Substitutions in a nanobody designed against a TetR/AcrR family regulator

The target was a TetR/AcrR family transcriptional regulator from Actinomycetes.

Target sequence: MTSTDTTATASTSKPAKRGRPGYDRDSLVRVCVEVFNRRGYEATSMGALAEELGISKSAIYHHVKSKEEILDAALSHSLAELEEVVASAAAQDLRAIEELEAIITESVNVLTRSLPYVTLLLRLRGNSELETAALRRRREITLRIAQLIDQAQQDGDIRSDIDARTASRLAMGMVNSIVDWFRPERAEGAAPLAQTVSGLLLGGLRKG

Starting nanobody, numbered sequentially along the chain: EVQLVESGGGLVQAGGSLRLSCVASGITLNNNVVAWYRQPPGNERDWVATIWRDVIFYADSVKGRFTVSRDNAKNTLYLQMNSLEPEDTATYYCWDKNNGIWGQGTLVTVSS

All structures and effects reported here are computed predictions, plausible but not confirmed by measurement.

The W52D/F57H mutant was predicted to impair binding severely. In the starting nanobody's CDR2 loop, Trp52 lay across the target's helical residues Glu83, Val86, Ala87, Glu140, Ile141 and Arg144, while Phe57 covered target Glu84, Ala87 and Ser88. The mutant could not be placed reliably, possibly because Asp52 removed a broad packing surface and brought negative charge near the glutamates.

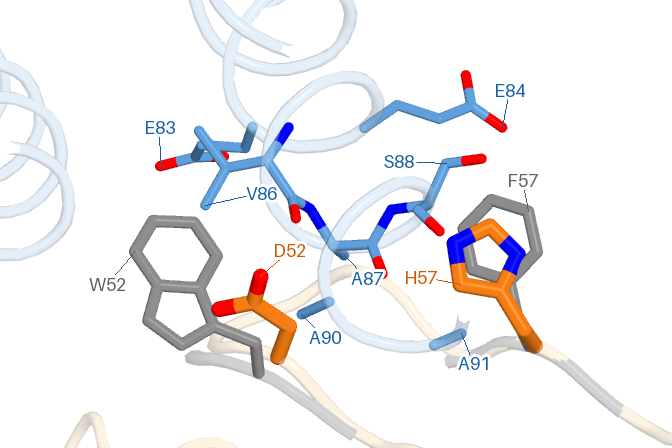
W52D/F57H overlaid on the earlier pose near target Glu83, Val86 and Ala87, with old side chains gray, new ones orange and target residues blue. Throughout, dashed lines are the polar contacts of just the one model drawn; the text goes by what most predictions agree on, which may be fewer bonds.

Predicted affinity was lower for R53N/V55S than for the starting design, which remained the running best. Binder Arg53 had rested against target Glu140, which Asn53 only grazed. Ser55 kept the valine's contact with target Glu83 but lost Ala87, so reduced packing at either position may have been responsible.

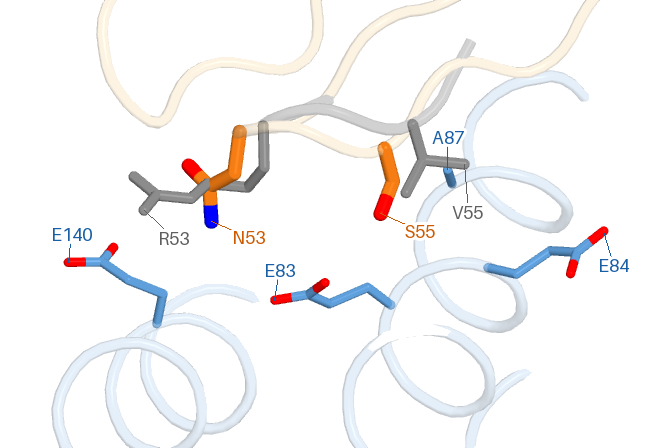
R53N/V55S beside target Glu83, Ala87 and Glu140.

V33P/F57W lowered predicted affinity sharply. In CDR1, Pro33 retained the valine's contact with target Arg144 but not Ala90. The bulkier Trp57 left target Glu84 and Ser88, lay against Glu83, Val86 and Ala87, and hydrogen-bonded to the Glu83 backbone. These new contacts apparently did not offset the losses or the backbone constraint of proline.

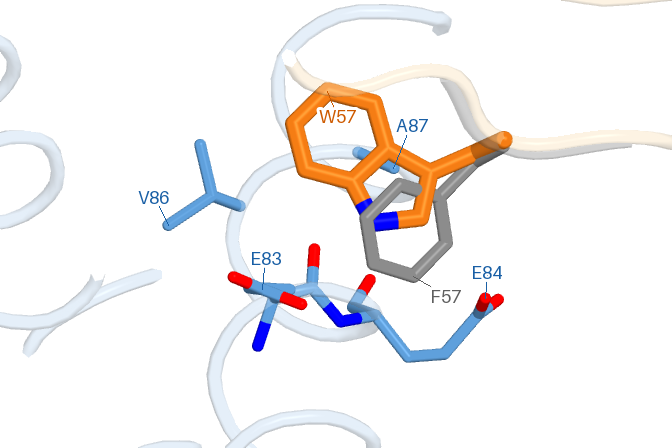
F57W near target Glu83, Val86 and Ala87, with the old binder overlaid on the new pose.

W52F/F57L/N98D was predicted to impair binding. Phe52 reached only target Glu83 and Val86, Leu57 lost Glu84, and binder Thr50 left target Ala91. In CDR3, Asp98 traded a hydrogen bond to target Gln147 for a salt bridge with Arg144. Binder Arg53 moved from target Glu140 to pair with Glu83, close to the like-charged Arg137. The salt bridges seemed insufficient to replace the lost packing.

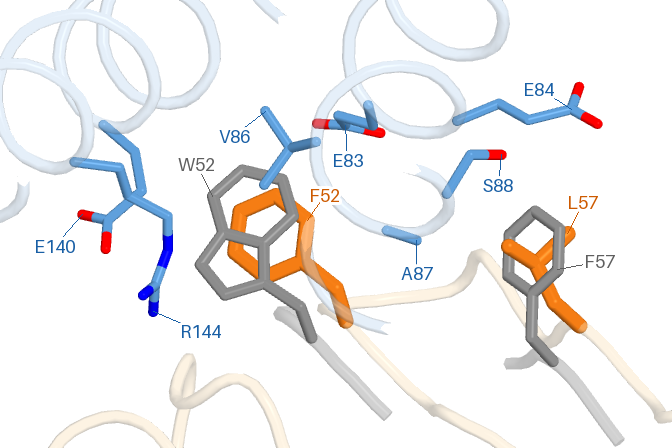
W52F/F57L beside target Glu83, Val86, Ala87 and Ser88.

With N31T/T50D, predicted affinity was much lower, and no dependable pose emerged. Binder Asn31 had only brushed target Glu140, whereas Thr50 had sat against target Ala91. Placing a carboxylate against that alanine's methyl group was a plausible cause, although neither substitution was tested alone.

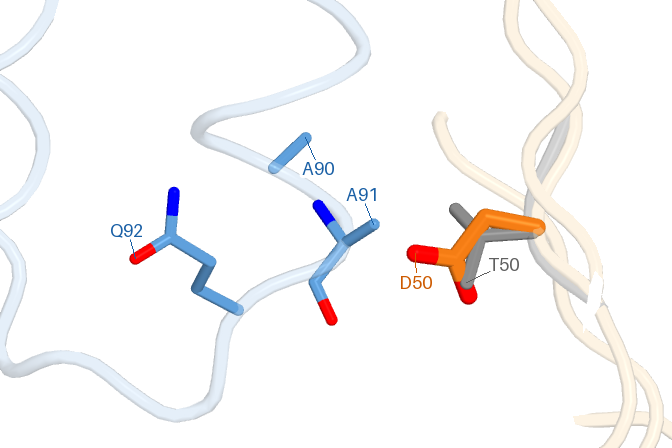
T50D overlaid on the earlier pose near target Ala90, Ala91 and Gln92.

F57L/K97I was predicted to impair binding greatly, leaving the nanobody's position uncertain. Binder Lys97, although near the positive target Arg144, had formed a salt bridge with target Glu99 and a hydrogen bond to the Ala90 backbone. An isoleucine side chain could supply neither.

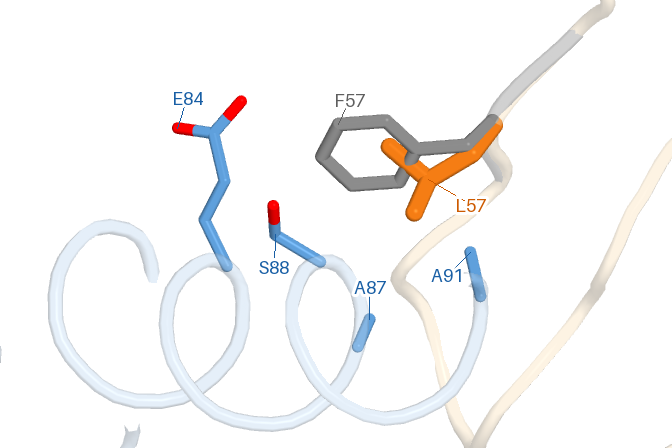
F57L overlaid on the earlier pose near target Glu84, Ala87 and Ser88.

For V33T/V55I, predicted affinity fell steeply. Binder Val33 had touched target Ala90 and Arg144, and Val55 had touched target Glu83 and Ala87. The mutant gave no trustworthy complex, and the old contacts did not explain so large an effect from slightly more polarity and bulk.

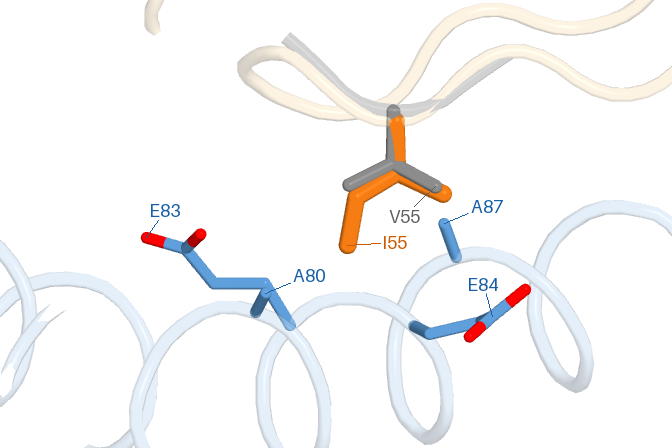
V55I overlaid on the earlier pose near target Ala80, Glu83 and Ala87.

The F57L/K97F mutant had far lower predicted affinity and no reliable pose. Like isoleucine, phenylalanine could not reproduce the lysine's polar bonds to target Glu99 and Ala90. Because F57L had been compatible with a defined pose in W52F/F57L/N98D, loss of binder Lys97 was the likelier cause.

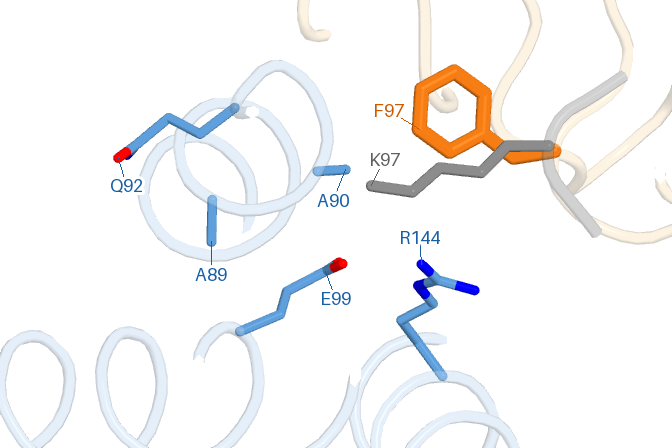
K97F overlaid on the earlier pose near target Ala90, Glu99 and Arg144.

V33I/R53Y/N98T was predicted to impair binding heavily. It replaced the binder residues that had met target Ala90 and Arg144, Glu140, and Gln147, respectively. Without a credible pose, the loss could not be traced to any one contact.

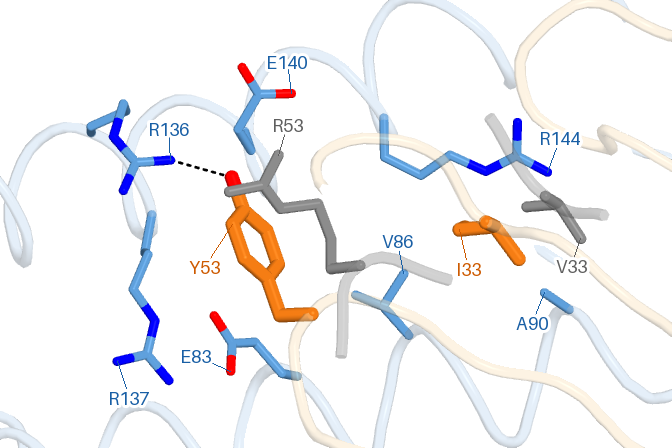
V33I/R53Y with target Glu83, Ala90, Glu140 and Arg144.

R53L/D54E/N98S was predicted to improve binding and became the running best. Leu53 lay against target Glu83 as well as Glu140, and binder Asn31 settled against Glu140. Glu54, like the aspartate, made no persistent contact, while Ser98 gave up the hydrogen bond to target Gln147. The gain may have come from leucine covering the aliphatic portions of the two glutamates.

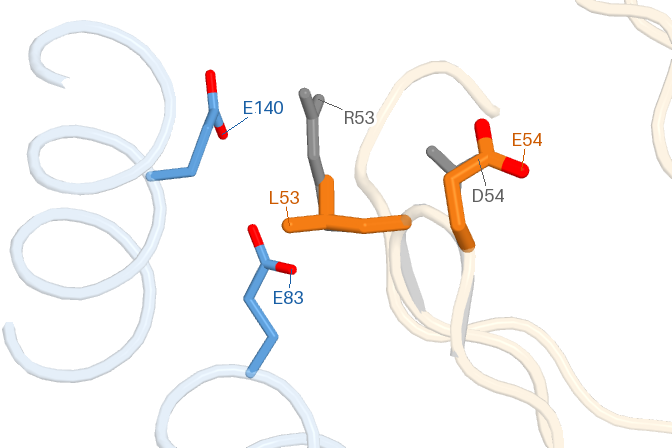
R53L/D54E beside target Glu83 and Glu140.

On this background, N31I/V33D/L53N gave much lower predicted affinity and an unresolved pose. Asp33 introduced a charge where valine had met target Ala90 and Arg144, and Asn53 replaced the nonpolar surface lying against target Glu83 and Glu140. Either could have been costly, as could altering binder Asn31 beside Glu140.

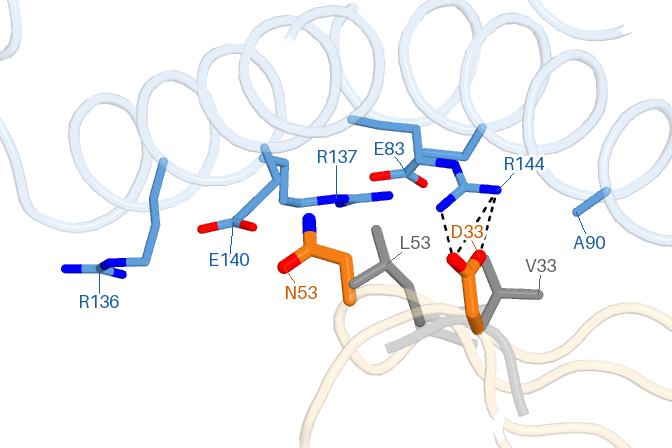
V33D/L53N with target Glu83, Ala90, Glu140 and Arg144.

N31I/T50A/F57Y was predicted to impair binding severely, with no reliable placement. Ala50 offered less surface to target Ala91, and Tyr57 added a hydroxyl to a ring that had contacted target Glu84, Ala87, Ser88 and Ala91. Their effects could not be separated from that of Ile31.

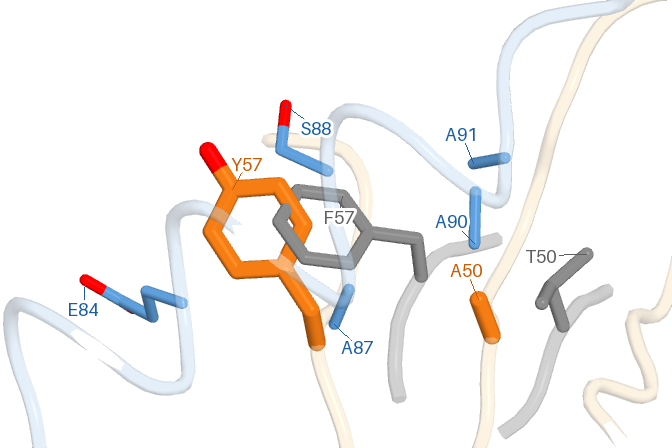
T50A/F57Y with target Glu84, Ala87, Ser88 and Ala91.

Predicted affinity for T50I/W52K/F57R was far below that of the running best, and the complex was poorly defined. Two aromatic rings had given way to flexible cations. Despite the nearby glutamates, these probably suited the nonpolar patch of target Val86, Ala87 and Ile141 poorly.

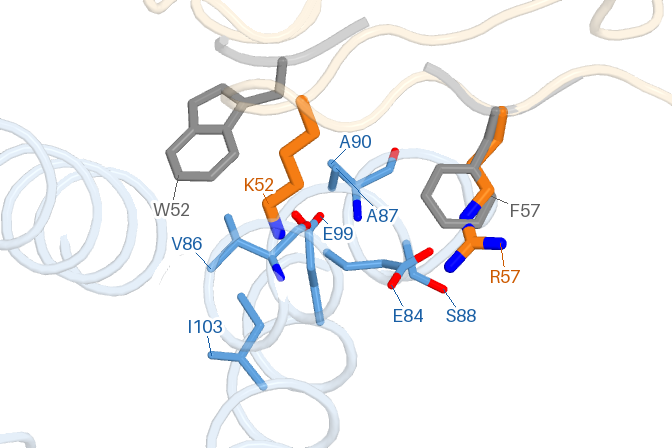
W52K/F57R overlaid on the earlier pose near target Glu84, Val86, Ala87 and Glu99.

V55A/F57V raised predicted affinity, and both substitutions were carried forward. Ala55 kept target Glu83 but lost Glu84 and Ala87, while Val57 kept Ala87 and Ser88 but lost Glu84 and Ala91. The contacts did not explain the gain, although smaller side chains may have let CDR2 sit more easily against the helix.

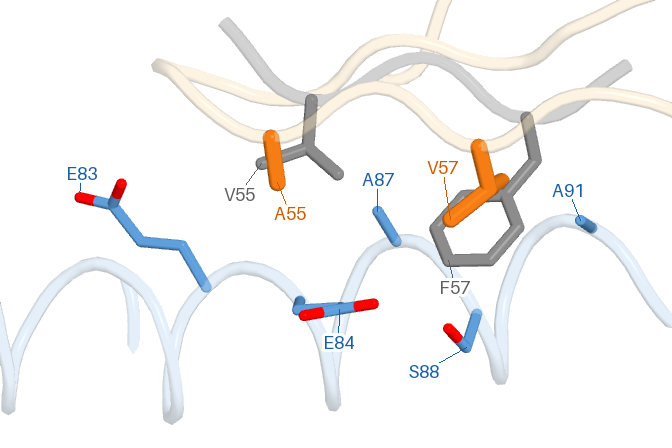
V55A/F57V beside target Glu83, Ala87 and Ser88.

N31G/V34L/W52F was predicted to improve binding further and became the running best. Here Phe52 reached the same target residues as tryptophan. Gly31 lost the hydrogen bond that asparagine had by then formed with target Glu140, and position 34 still made no stable contact. Binder Thr50 gained target Ala87 and Leu53 gained Arg137, while Val33 lost Ala90, suggesting a small repositioning that no single substitution could be credited with.

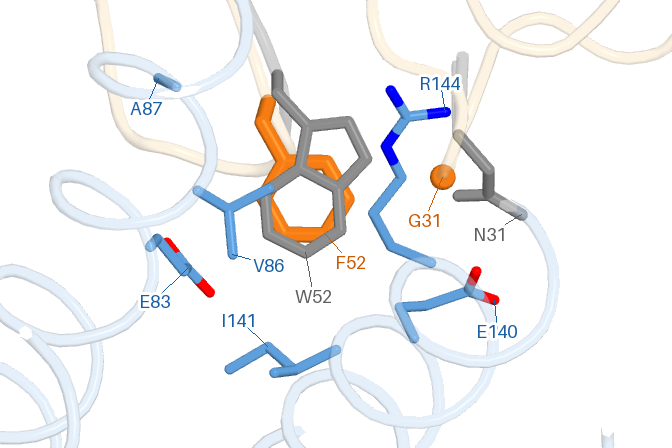
N31G/W52F beside target Val86, Glu140, Ile141 and Arg144.

With G31Y/F52I/L53F, predicted affinity was much lower. Ile52 retained only target Ala87 and Arg144, and Phe53 exchanged target Glu83 and Arg137 for Arg144 while keeping Glu140. Tyr31 gained a backbone hydrogen bond with target Gln147, but binder Glu54 lost one with Glu83, and binder Val33 and Thr50 shifted toward target Ala90. Removing the ring at position 52 probably contributed to the loss.

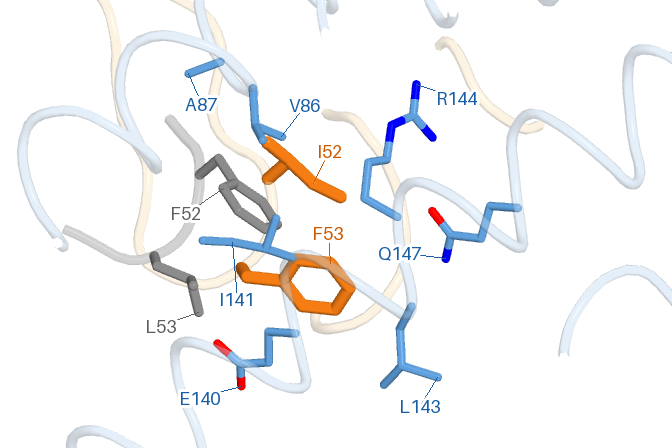
F52I/L53F beside target Ala87, Glu140 and Arg144.

The best design overall therefore carried N31G/V34L/W52F/R53L/D54E/V55A/F57V/N98S. Its predicted affinity was far higher than that of the starting nanobody, and its interface was modelled with confidence.

Final sequence: EVQLVESGGGLVQAGGSLRLSCVASGITLNGNVLAWYRQPPGNERDWVATIFLEAIVYADSVKGRFTVSRDNAKNTLYLQMNSLEPEDTATYYCWDKSNGIWGQGTLVTVSS

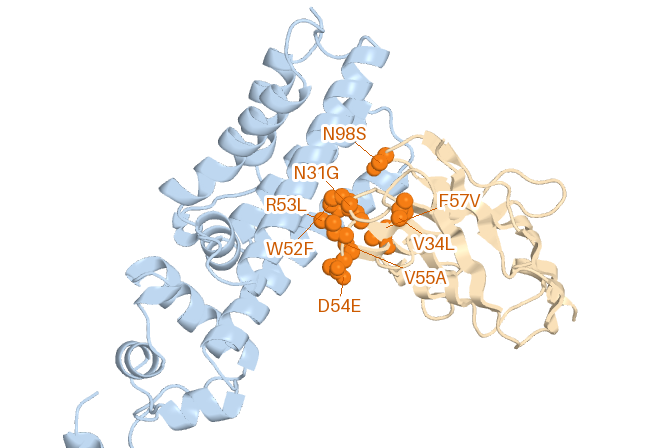
The whole final complex, with the target pale blue, the binder pale orange and the substituted side chains as orange spheres.

Overall, the predictions favored a largely nonpolar CDR2 surface against the target's helices. At its center was an aromatic residue at binder position 52, phenylalanine or tryptophan, spanning target Glu83, Val86, Ala87, Glu140, Ile141 and Arg144. Around it, they favored leucine at 53 against target Glu83, Arg137 and Glu140, and small side chains at 55 and 57 along target Glu83, Glu84, Ala87 and Ser88. Binder Val33, Thr50 and framework Trp47 completed the packing at target Arg144, Ala87 and Ala91, respectively. Polar anchoring came from binder Lys97, paired with target Glu99 and the Ala90 backbone. In the final model, binder Glu54 also made a backbone hydrogen bond with target Glu83, and Ser98 recovered the hydrogen bond to Gln147.

The predictions disfavored mutants with charged or aliphatic residues at binder position 52, asparagine or aromatics at 53, larger or more polar replacements for Phe57, hydrophobic residues at 97, or any tested replacement of Val33 or Thr50. Because every mutant combined substitutions, these preferences for individual positions remained inferences.